The target here is a RelE family toxin, one half of a type II toxin-antitoxin system, from an unclassified Campylobacter; the sequence may cover just one domain of it. The binder is a nanobody, a single antibody domain that reaches its target mostly through three loops, CDR1, CDR2 and CDR3. Every structure and every binding outcome below was computed by a structure prediction model scoring the interface, not measured, so whether any of these designs really binds is unknown.

Target sequence: MQWRIDFHKEVYKEFEKIGKVDSLFIIDKLKEFEKSYSEEFEKELIKIKKIKKLKTKSNIYRLRLRTFRVLYAKNNGILRLLVVRVRHRKNAYQNLETLDNIVENFENKIEQE
Starting binder sequence: QVQLAETGGGLVQPGGARTLSCAASESSIILYNMGWYRQAPGKPRELVAEITRRGGAKYGDSLKGRFTISRDNAANTVNLQMNNLAPEDTALYYCNAKDILSASENDYWGQGTQVTVSS

Predicted starting complex, target first:
Amino acid sequence: MQWRIDFHKEVYKEFEKIGKVDSLFIIDKLKEFEKSYSEEFEKELIKIKKIKKLKTKSNIYRLRLRTFRVLYAKNNGILRLLVVRVRHRKNAYQNLETLDNIVENFENKIEQE
Amino acid sequence: QVQLAETGGGLVQPGGARTLSCAASESSIILYNMGWYRQAPGKPRELVAEITRRGGAKYGDSLKGRFTISRDNAANTVNLQMNNLAPEDTALYYCNAKDILSASENDYWGQGTQVTVSS
């Protein structure tokens, strides 16, 4: 089975705010991230600080892509990553508590789709 | 970020063989597409070989199947096997790493290792 990335519905609105050129860049790199994803791949990105596990109630990870930050959750049981936020670095970490319910519900899924 | 160190260069006779090795440190090569480039005096730097994270290899047009790139992710190394060397292969050979998550044009380069094929 292969890991897959899903986007939370609010992220599509964030892409609209970011603009077409930058959104296409981010989506292209997230497709590469999806194809390359394994827990070893993630661990190596954490070592070089491209990914960081945030200090939040829920388990949120942050990936750096240029000036943008991609916040995601993972569910090992169904091999899914859920992108919950995409923003410029300056406002990526505002109101992180609003993501906890989304992330916790995602972490508790036991079946795909 | 990733640091690259090439070894294996030196003087070789025409028709000879040589293996170049690139040792990576500070990060794992599983994060990169890797490659070898070369530059002879007075010439532009040219692609010798690239190998993707997944192992797909691509070679420069002028090499005619004499060179083979391989990667060993566990050893964190990339090798270039060079066979049937000729004076035209004399060059400074560089290891290269391209971050697979970057659209930036910032590659990582080693210092290079000289291969000299006697004429």

Numbering runs straight along each chain as shown, not by an antibody scheme.

In the starting model, all three loops touch the toxin. From CDR1, the binder's Ser28, Ile30 and Leu31 lie against target helix residues Glu40, Phe41, Glu44, Leu45 and Ile48. From CDR2, Arg53 and Arg54 hydrogen-bond to the backbone of the target's Ser36 and Lys35. From CDR3, Asp99 forms a salt bridge with Lys50, Ile100 rests on Glu32 and Phe41, Leu101 fills a spot formed by Glu32, Phe33, Leu45 and Lys50, and the backbone of Ser102 hydrogen-bonds to Lys29. Each trial below changes the best design so far, called the working design.

## Trial 1: D99E/S102M

Would swapping the working design for the D99E/S102M variant improve predicted binding to the toxin?

Result: No, a predicted setback, so the working design stays. Both mutations are in CDR3. Asp99 had its salt bridge with the target's Lys50, and Ser102 its backbone hydrogen bond to Lys29. Glu99 keeps the negative charge, but the model can't place either new residue reliably, so the contacts don't explain the drop or say which mutation matters.

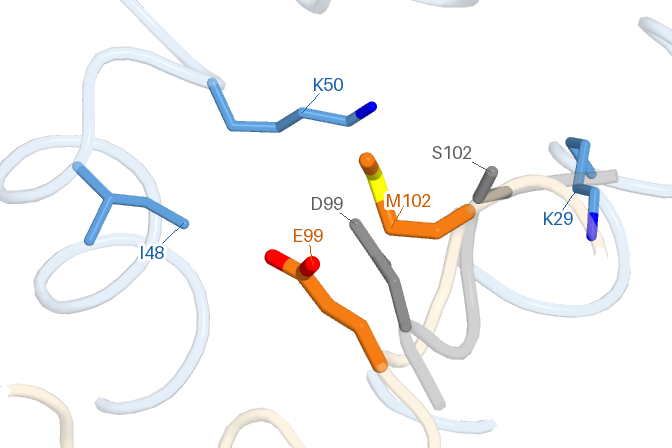
D99E/S102M, with the old side chains gray, the new ones orange and the target's Lys29, Ile48 and Lys50 blue. Throughout, dashed lines are the polar contacts of just the one model drawn; the text counts only contacts that most of the models share.

## Trial 2: L101R/S104L

Can you tell me whether L101R/S104L improves the binder's predicted affinity for the toxin?

Result: No, predicted affinity drops by a wide margin, and the working design stays. In CDR3, Leu101 sat against the target's Glu32, Phe33, Leu45 and Lys50, while Ser104 had no steady contact. Neither replacement gets a trustworthy position. A likely reason is that Arg101 puts a charge where a greasy side chain had been, though Leu104 may share the blame.

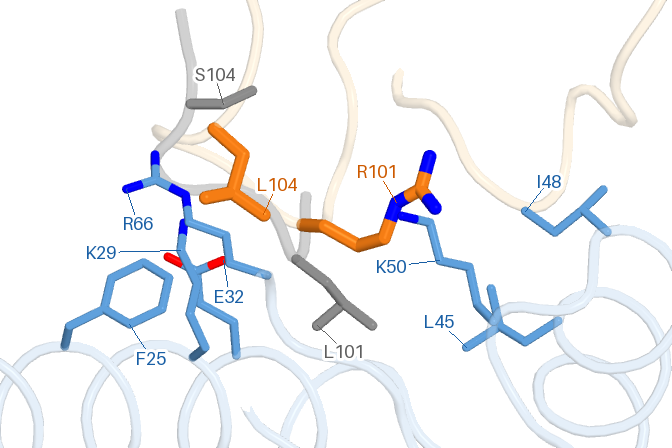
L101R/S104L beside the target's Glu32, Leu45, Lys50 and their neighbors.

## Trial 3: I100V

Up, down or flat: how does the I100V variant affect predicted binding?

Result: Flat, as far as the model can tell, so the working design stays. Ile100 in CDR3 rested on the target's Glu32 and Phe41. Val100 is listed instead with a backbone hydrogen bond to Lys29, and the binder's Arg53 gains a hydrogen bond to Ser36. Val is only slightly smaller and just as greasy, which may be why so little changes.

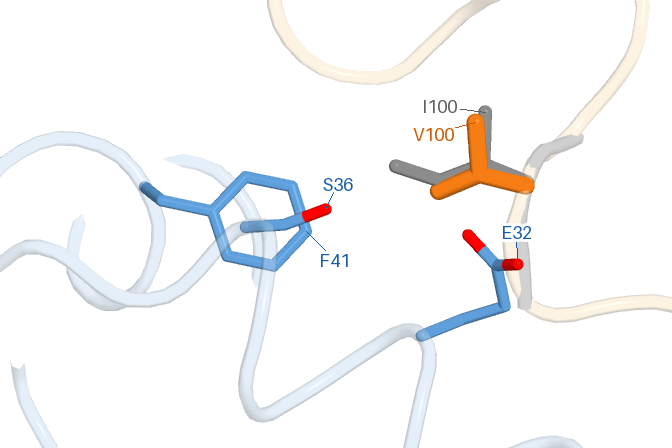
I100V near the target's Glu32, Ser36 and Phe41.

## Trial 4: R54H

A colleague wants this checked: is the R54H version a better predicted binder than the working design?

Result: Yes, it's the better binder by prediction, and it becomes the working design. Arg54 in CDR2 hydrogen-bonded to the backbone of the target's Lys35 and lay against that residue. His54 still touches Lys35, but now also reaches Ser36 and hydrogen-bonds to both Glu32 and Ser36. Swapping out an arginine next to a lysine probably also eases a clash of like charges.

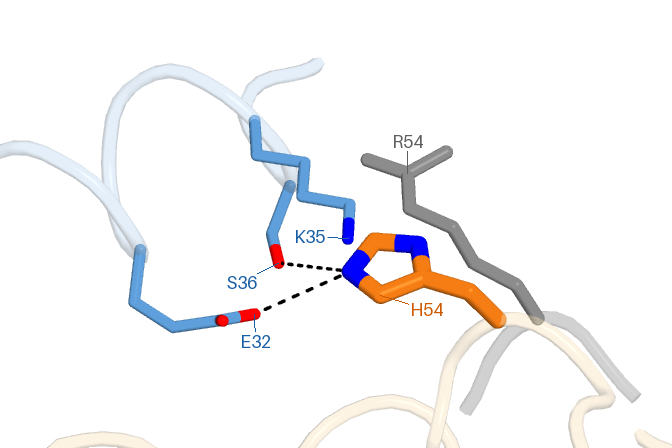
R54H with the target's Glu32, Lys35 and Ser36.

## Trial 5: L101T/S104G

Would swapping the working design for the L101T/S104G variant be a predicted improvement?

Result: No, a large predicted setback; the working design, with His54, stays. Leu101 now touches the target's Phe41 as well as Glu32, Phe33, Leu45 and Lys50. Thr101 has no reliable position, and neither does Gly104, which replaces a serine without steady contacts. Threonine is smaller and more polar than leucine, so it probably fills this greasy spot poorly.

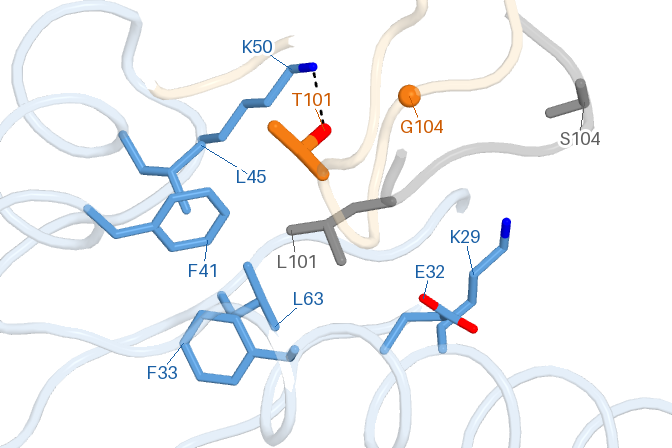
L101T/S104G around the target's Phe33, Phe41, Leu45 and Leu63.

## Trial 6: D99L

Does D99L improve the binder's predicted affinity for the toxin?

Result: No, predicted affinity drops, and the working design stays. Asp99 gives up its salt bridge with the target's Lys50, and Leu99 settles against Ile48 instead. Leu101 gains contacts with Lys29 and Lys50 but leaves Leu45, while Arg53 loses its bond to the backbone of Ser36 and His54 its bond to Glu32. The new greasy contact apparently doesn't repay those losses.

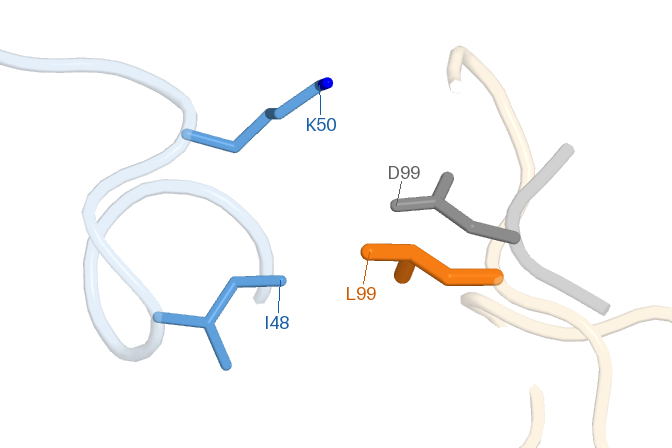
D99L beside the target's Ile48 and Lys50.

## Trial 7: R53P/I100V

Up, down or flat: where does the R53P/I100V variant take predicted binding?

Result: Down, so the working design stays. Arg53 in CDR2 held the backbone of the target's Ser36; Pro53 hardly meets that residue. Val100 keeps Phe41 but not Glu32, and His54 loses its hydrogen bonds to Glu32 and Ser36. Proline's side chain can't hydrogen-bond, which probably hurts, but this pair alone can't separate the two mutations.

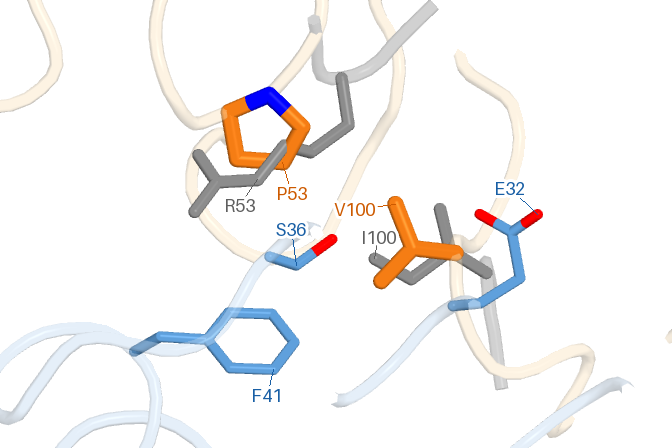
R53P/I100V with the target's Glu32, Ser36 and Phe41.

## Trial 8: I100V

With His54 now in place, is the I100V version a better predicted binder than the working design?

Result: No, it's the poorer binder by prediction, and the working design stays. The same mutation was neutral beside Arg54. Here Val100 touches the target's Glu32 and Phe41 exactly as Ile100 did, so the listed contacts don't explain the drop. It also means that I100V alone could account for the setback in trial 7.

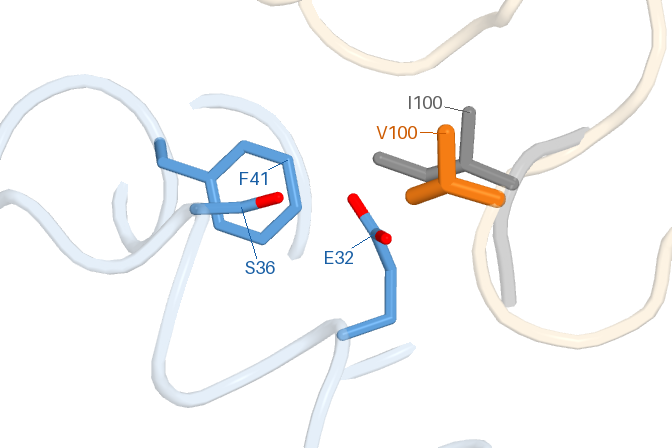
I100V in the His54 design, near the target's Glu32, Ser36 and Phe41.

## Trial 9: L31V/S104G

Would swapping the working design for the L31V/S104G variant improve predicted binding?

Result: Yes, a predicted improvement, and both mutations are carried forward. Val31 in CDR1 keeps Leu31's contacts with the target's Phe41, Glu44 and Leu45, losing only Ile48. Position 104 has no steady contact before or after. Nearby, Ser27 and the backbone of Ser28 gain hydrogen bonds to Glu44, and Leu101 reaches Lys29. The smaller valine may let CDR1 sit closer, but the two mutations aren't separated.

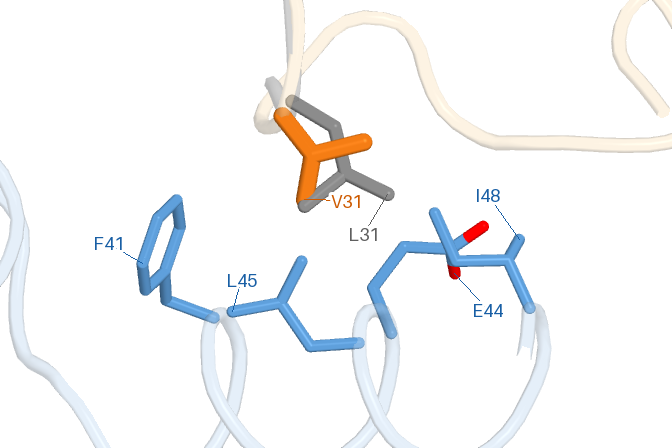
L31V against the target's Phe41, Glu44, Leu45 and Ile48.

## Trial 10: D99L

I'd be glad to know whether D99L, now beside Val31 and Gly104, improves predicted affinity.

Result: Yes, predicted affinity improves, and Leu99 joins the working design. Asp99's salt bridge with the target's Lys50 goes again, but this time Leu99 touches both Ile48 and Lys50. Leu101 adds Leu63 and backbone hydrogen bonds to Glu32 and Lys50. Those gains come despite lost bonds from Ser27, Ser28 and His54. Greasy contact probably pays here only when the surrounding loops allow it.

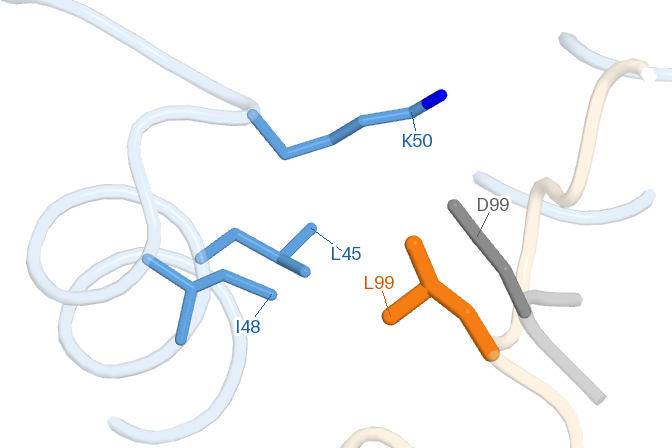
D99L in the Val31 design, beside the target's Leu45, Ile48 and Lys50.

## Trial 11: G56I/I100V

Up, down or flat: how does the G56I/I100V variant affect predicted binding?

Result: Up, and both mutations are carried forward. Position 56 in CDR2 has no steady target contact with either residue, and Val100 keeps Ile100's contacts with the target's Glu32 and Phe41. What changes is His54, which regains hydrogen bonds to Glu32 and Ser36, while Leu101 loses its backbone bond to Glu32. Ile56 may steady CDR2 from within, though the pair can't prove it.

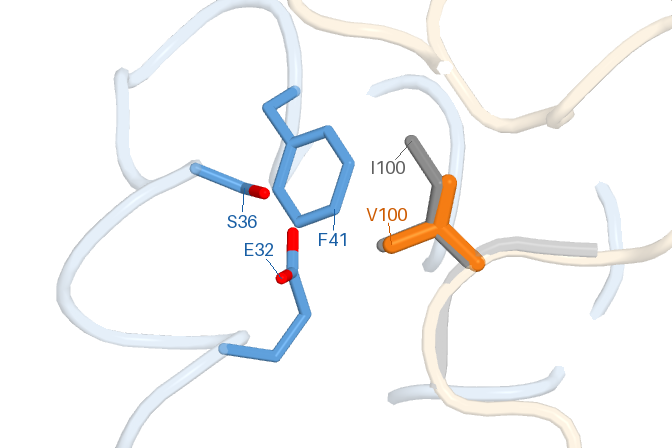
I100V in the Leu99 design, near the target's Glu32, Ser36 and Phe41.

## Trial 12: V31Y/L99E

Another one to check: is the V31Y/L99E version a better predicted binder than the working design?

Result: No, it's a far poorer binder by prediction, and the working design stays. Val31 touched the target's Phe41, Glu44 and Leu45; Leu99 touched Ile48 and Lys50. The model can't settle either replacement. Tyr31 is much bulkier than valine and probably doesn't fit, but Glu99 changed at the same time.

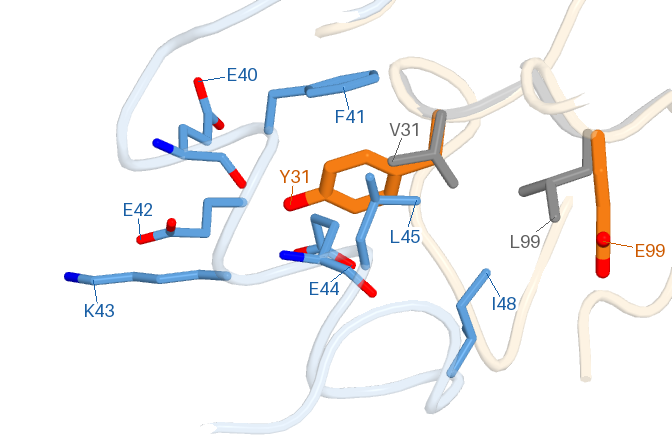
V31Y/L99E laid onto the earlier design's pose, near the target's Phe41, Glu44 and Ile48.

## Trial 13: V31F/Y32N

Would swapping the working design for the V31F/Y32N variant be a predicted step forward?

Result: No, a large predicted setback, and the working design stays. The whole pose shifts. Phe31 has no steady contact where Val31 had three, and Asn32 hydrogen-bonds to the target's Glu32, where Tyr32 had only grazed Ile48. Arg53 loses Ser36, and the binder's Glu26 ends up near Glu44, like charge facing like. Phenylalanine's bulk may force the shift, though Asn32 could contribute.

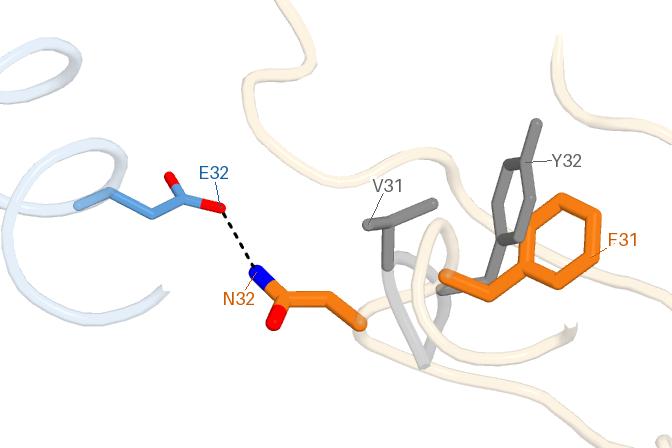
V31F/Y32N, with the old binder laid onto the new pose, near the target's Glu32.

## Trial 14: I30R/R53Y

Does I30R/R53Y improve the binder's predicted affinity for the toxin?

Result: No, predicted affinity falls steeply, and the working design stays. Arg30 in CDR1 forms salt bridges with the target's Glu40 and Glu44, which looks helpful on paper. Tyr53 still bonds to Ser36 and touches Phe41, but His54 loses Glu32 and Lys35, and Ser28 loses Glu44. The added salt bridges evidently don't make up the difference; the pair doesn't show which mutation costs more.

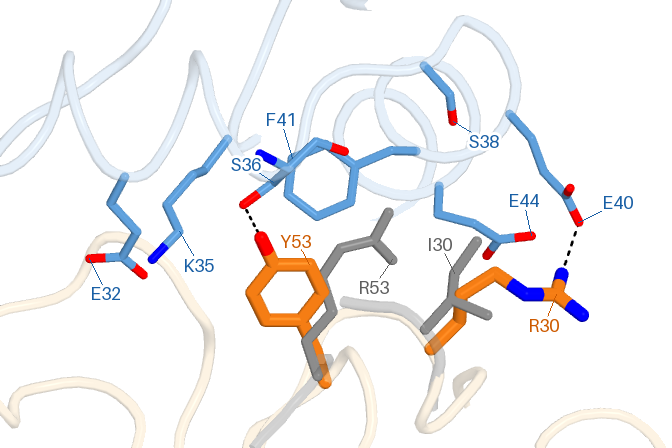
I30R/R53Y with the target's Glu40, Glu44, Ser36 and Phe41.

## Trial 15: V31Y/R53Y

Up, down or flat: what does the V31Y/R53Y variant do to predicted binding?

Result: Down, and by a lot, so the working design stays. Val31's contacts with the target's Phe41, Glu44 and Leu45 and Arg53's hold on Ser36 and Phe41 are both replaced by tyrosines that the model can't place with any certainty. Two bulky rings may be hard to fit, but the contacts can't divide the cost.

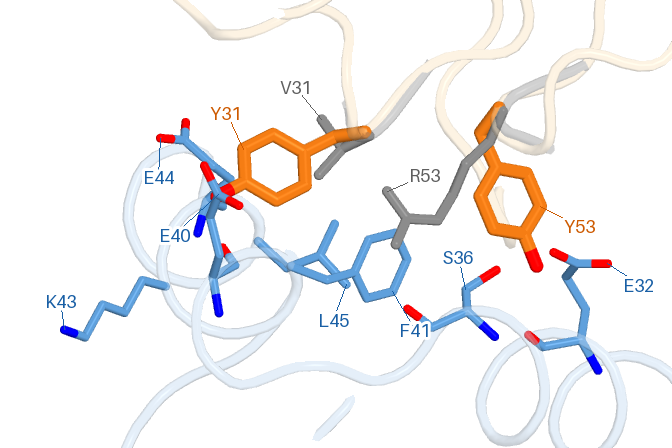
V31Y/R53Y laid onto the earlier design's pose, near the target's Ser36, Phe41 and Glu44.

## Trial 16: R53Y

With position 53 changed on its own, is the R53Y version a better predicted binder than the working design?

Result: No, it's far poorer by prediction, and the working design stays. Tyr53 hydrogen-bonds to the backbone of the target's Lys35 and Ser36 but no longer touches Phe41, and His54 loses its bonds to Glu32 and Ser36. The bulky ring probably disturbs its neighbor. R53Y alone is thus enough to explain steep drops like those in trials 14 and 15.

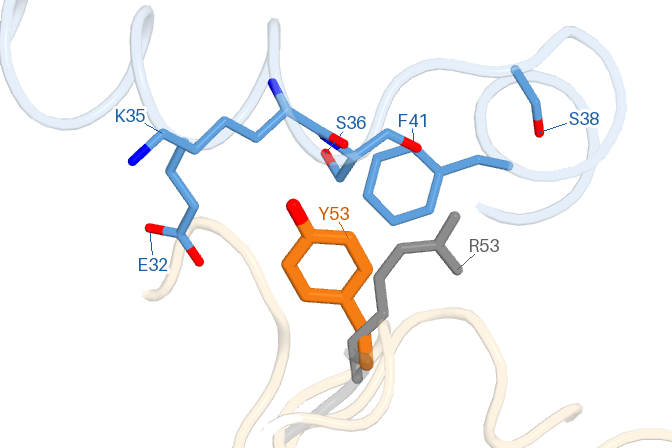
R53Y with the target's Glu32, Lys35, Ser36 and Phe41.

## Trial 17: L101I

Would swapping the working design for the L101I variant improve predicted binding?

Result: No, it's a lateral change by prediction, and the working design stays. Ile101 keeps Leu101's contacts with the target's Glu32, Phe33 and Leu63 and its backbone hydrogen bond to Lys50, adding side-chain contact with Lys50. The two residues are equally greasy and the same size, which likely explains the tie.

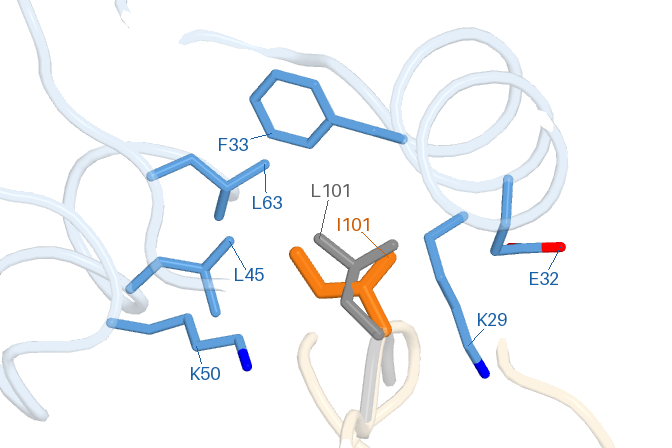
L101I among the target's Glu32, Phe33, Lys50 and Leu63.

## Trial 18: L101D/A103Y

Can you say whether L101D/A103Y improves the binder's predicted affinity?

Result: No, predicted affinity drops sharply, and the working design stays. Leu101 held its usual spot, and Ala103 touched the target's Phe25, Leu65 and Arg66. Neither Asp101 nor Tyr103 finds a dependable position. Asp101 might have been expected to pair with nearby Lys50, but a charge probably suits the greasy surroundings badly. Tyr103's share is unknown.

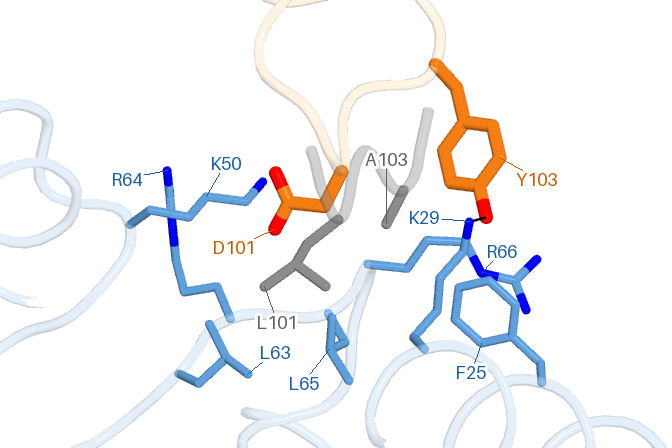
L101D/A103Y near the target's Phe25, Lys50, Leu63 and Leu65.

## Trial 19: I30L

Up, down or flat: how does the I30L variant affect predicted binding?

Result: Down, so the working design stays. Ile30 touched the target's Glu40 and Glu44; Leu30 keeps only Glu40, and His54 loses its hydrogen bond to Glu32. Leucine is as greasy and as large as isoleucine, so the difference is probably one of shape.

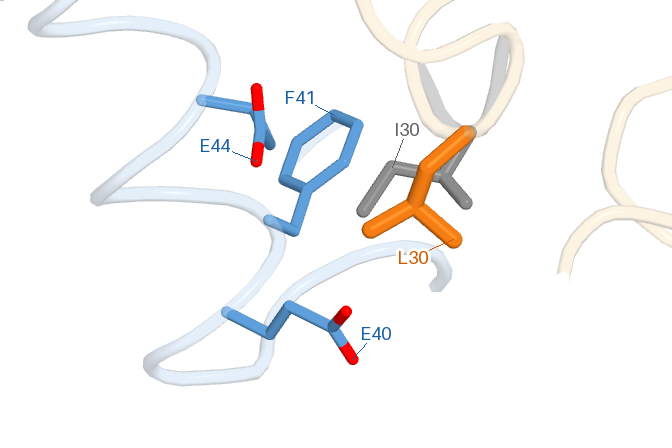
I30L beside the target's Glu40, Phe41 and Glu44.

## The final design and what this target wants

The overall best is the design from trial 11, carrying L31V, R54H, G56I, D99L, I100V and S104G. It is predicted to bind far better than the start, and the model is confident of its interface.

Final binder sequence: QVQLAETGGGLVQPGGARTLSCAASESSIIVYNMGWYRQAPGKPRELVAEITRHGIAKYGDSLKGRFTISRDNAANTVNLQMNNLAPEDTALYYCNAKLVLSAGENDYWGQGTQVTVSS

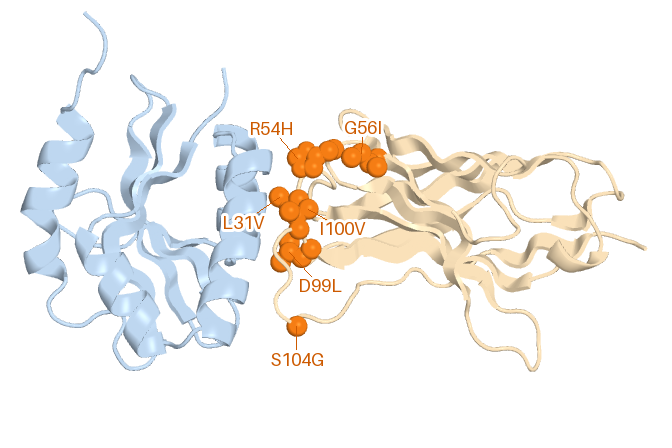
The whole final complex, with the target pale blue, the binder pale orange and the side chains that differ from the start as orange spheres.

The predictions favor a greasy CDR3 tip. Position 101 wants leucine or isoleucine against the target's Glu32, Phe33 and Leu63; arginine, threonine and aspartate all came with large drops, each alongside a second mutation. Position 99 accepts leucine against Ile48 and Lys50, but only in the later background. Glutamate there never helped, though it was never tried alone. With Leu99 in place, the final model has the binder's Glu105 forming the salt bridge with Lys50.

In CDR2, keep Arg53 on the backbone of Ser36 and avoid tyrosine, which fails even alone. His54 suits the polar patch of Glu32, Lys35 and Ser36, and its hydrogen bonds are often lost when neighbors change. In CDR1, isoleucine at 30 is favored over leucine, and a compact valine at 31 looks safer than tyrosine or phenylalanine, though neither ring was tested by itself.

Two cautions remain. Val100 was neutral, then harmful, then part of a gain, so its value depends on its surroundings. Ile56 and Gly104 arrived in improving pairs without touching the target, so their own contributions are unproven.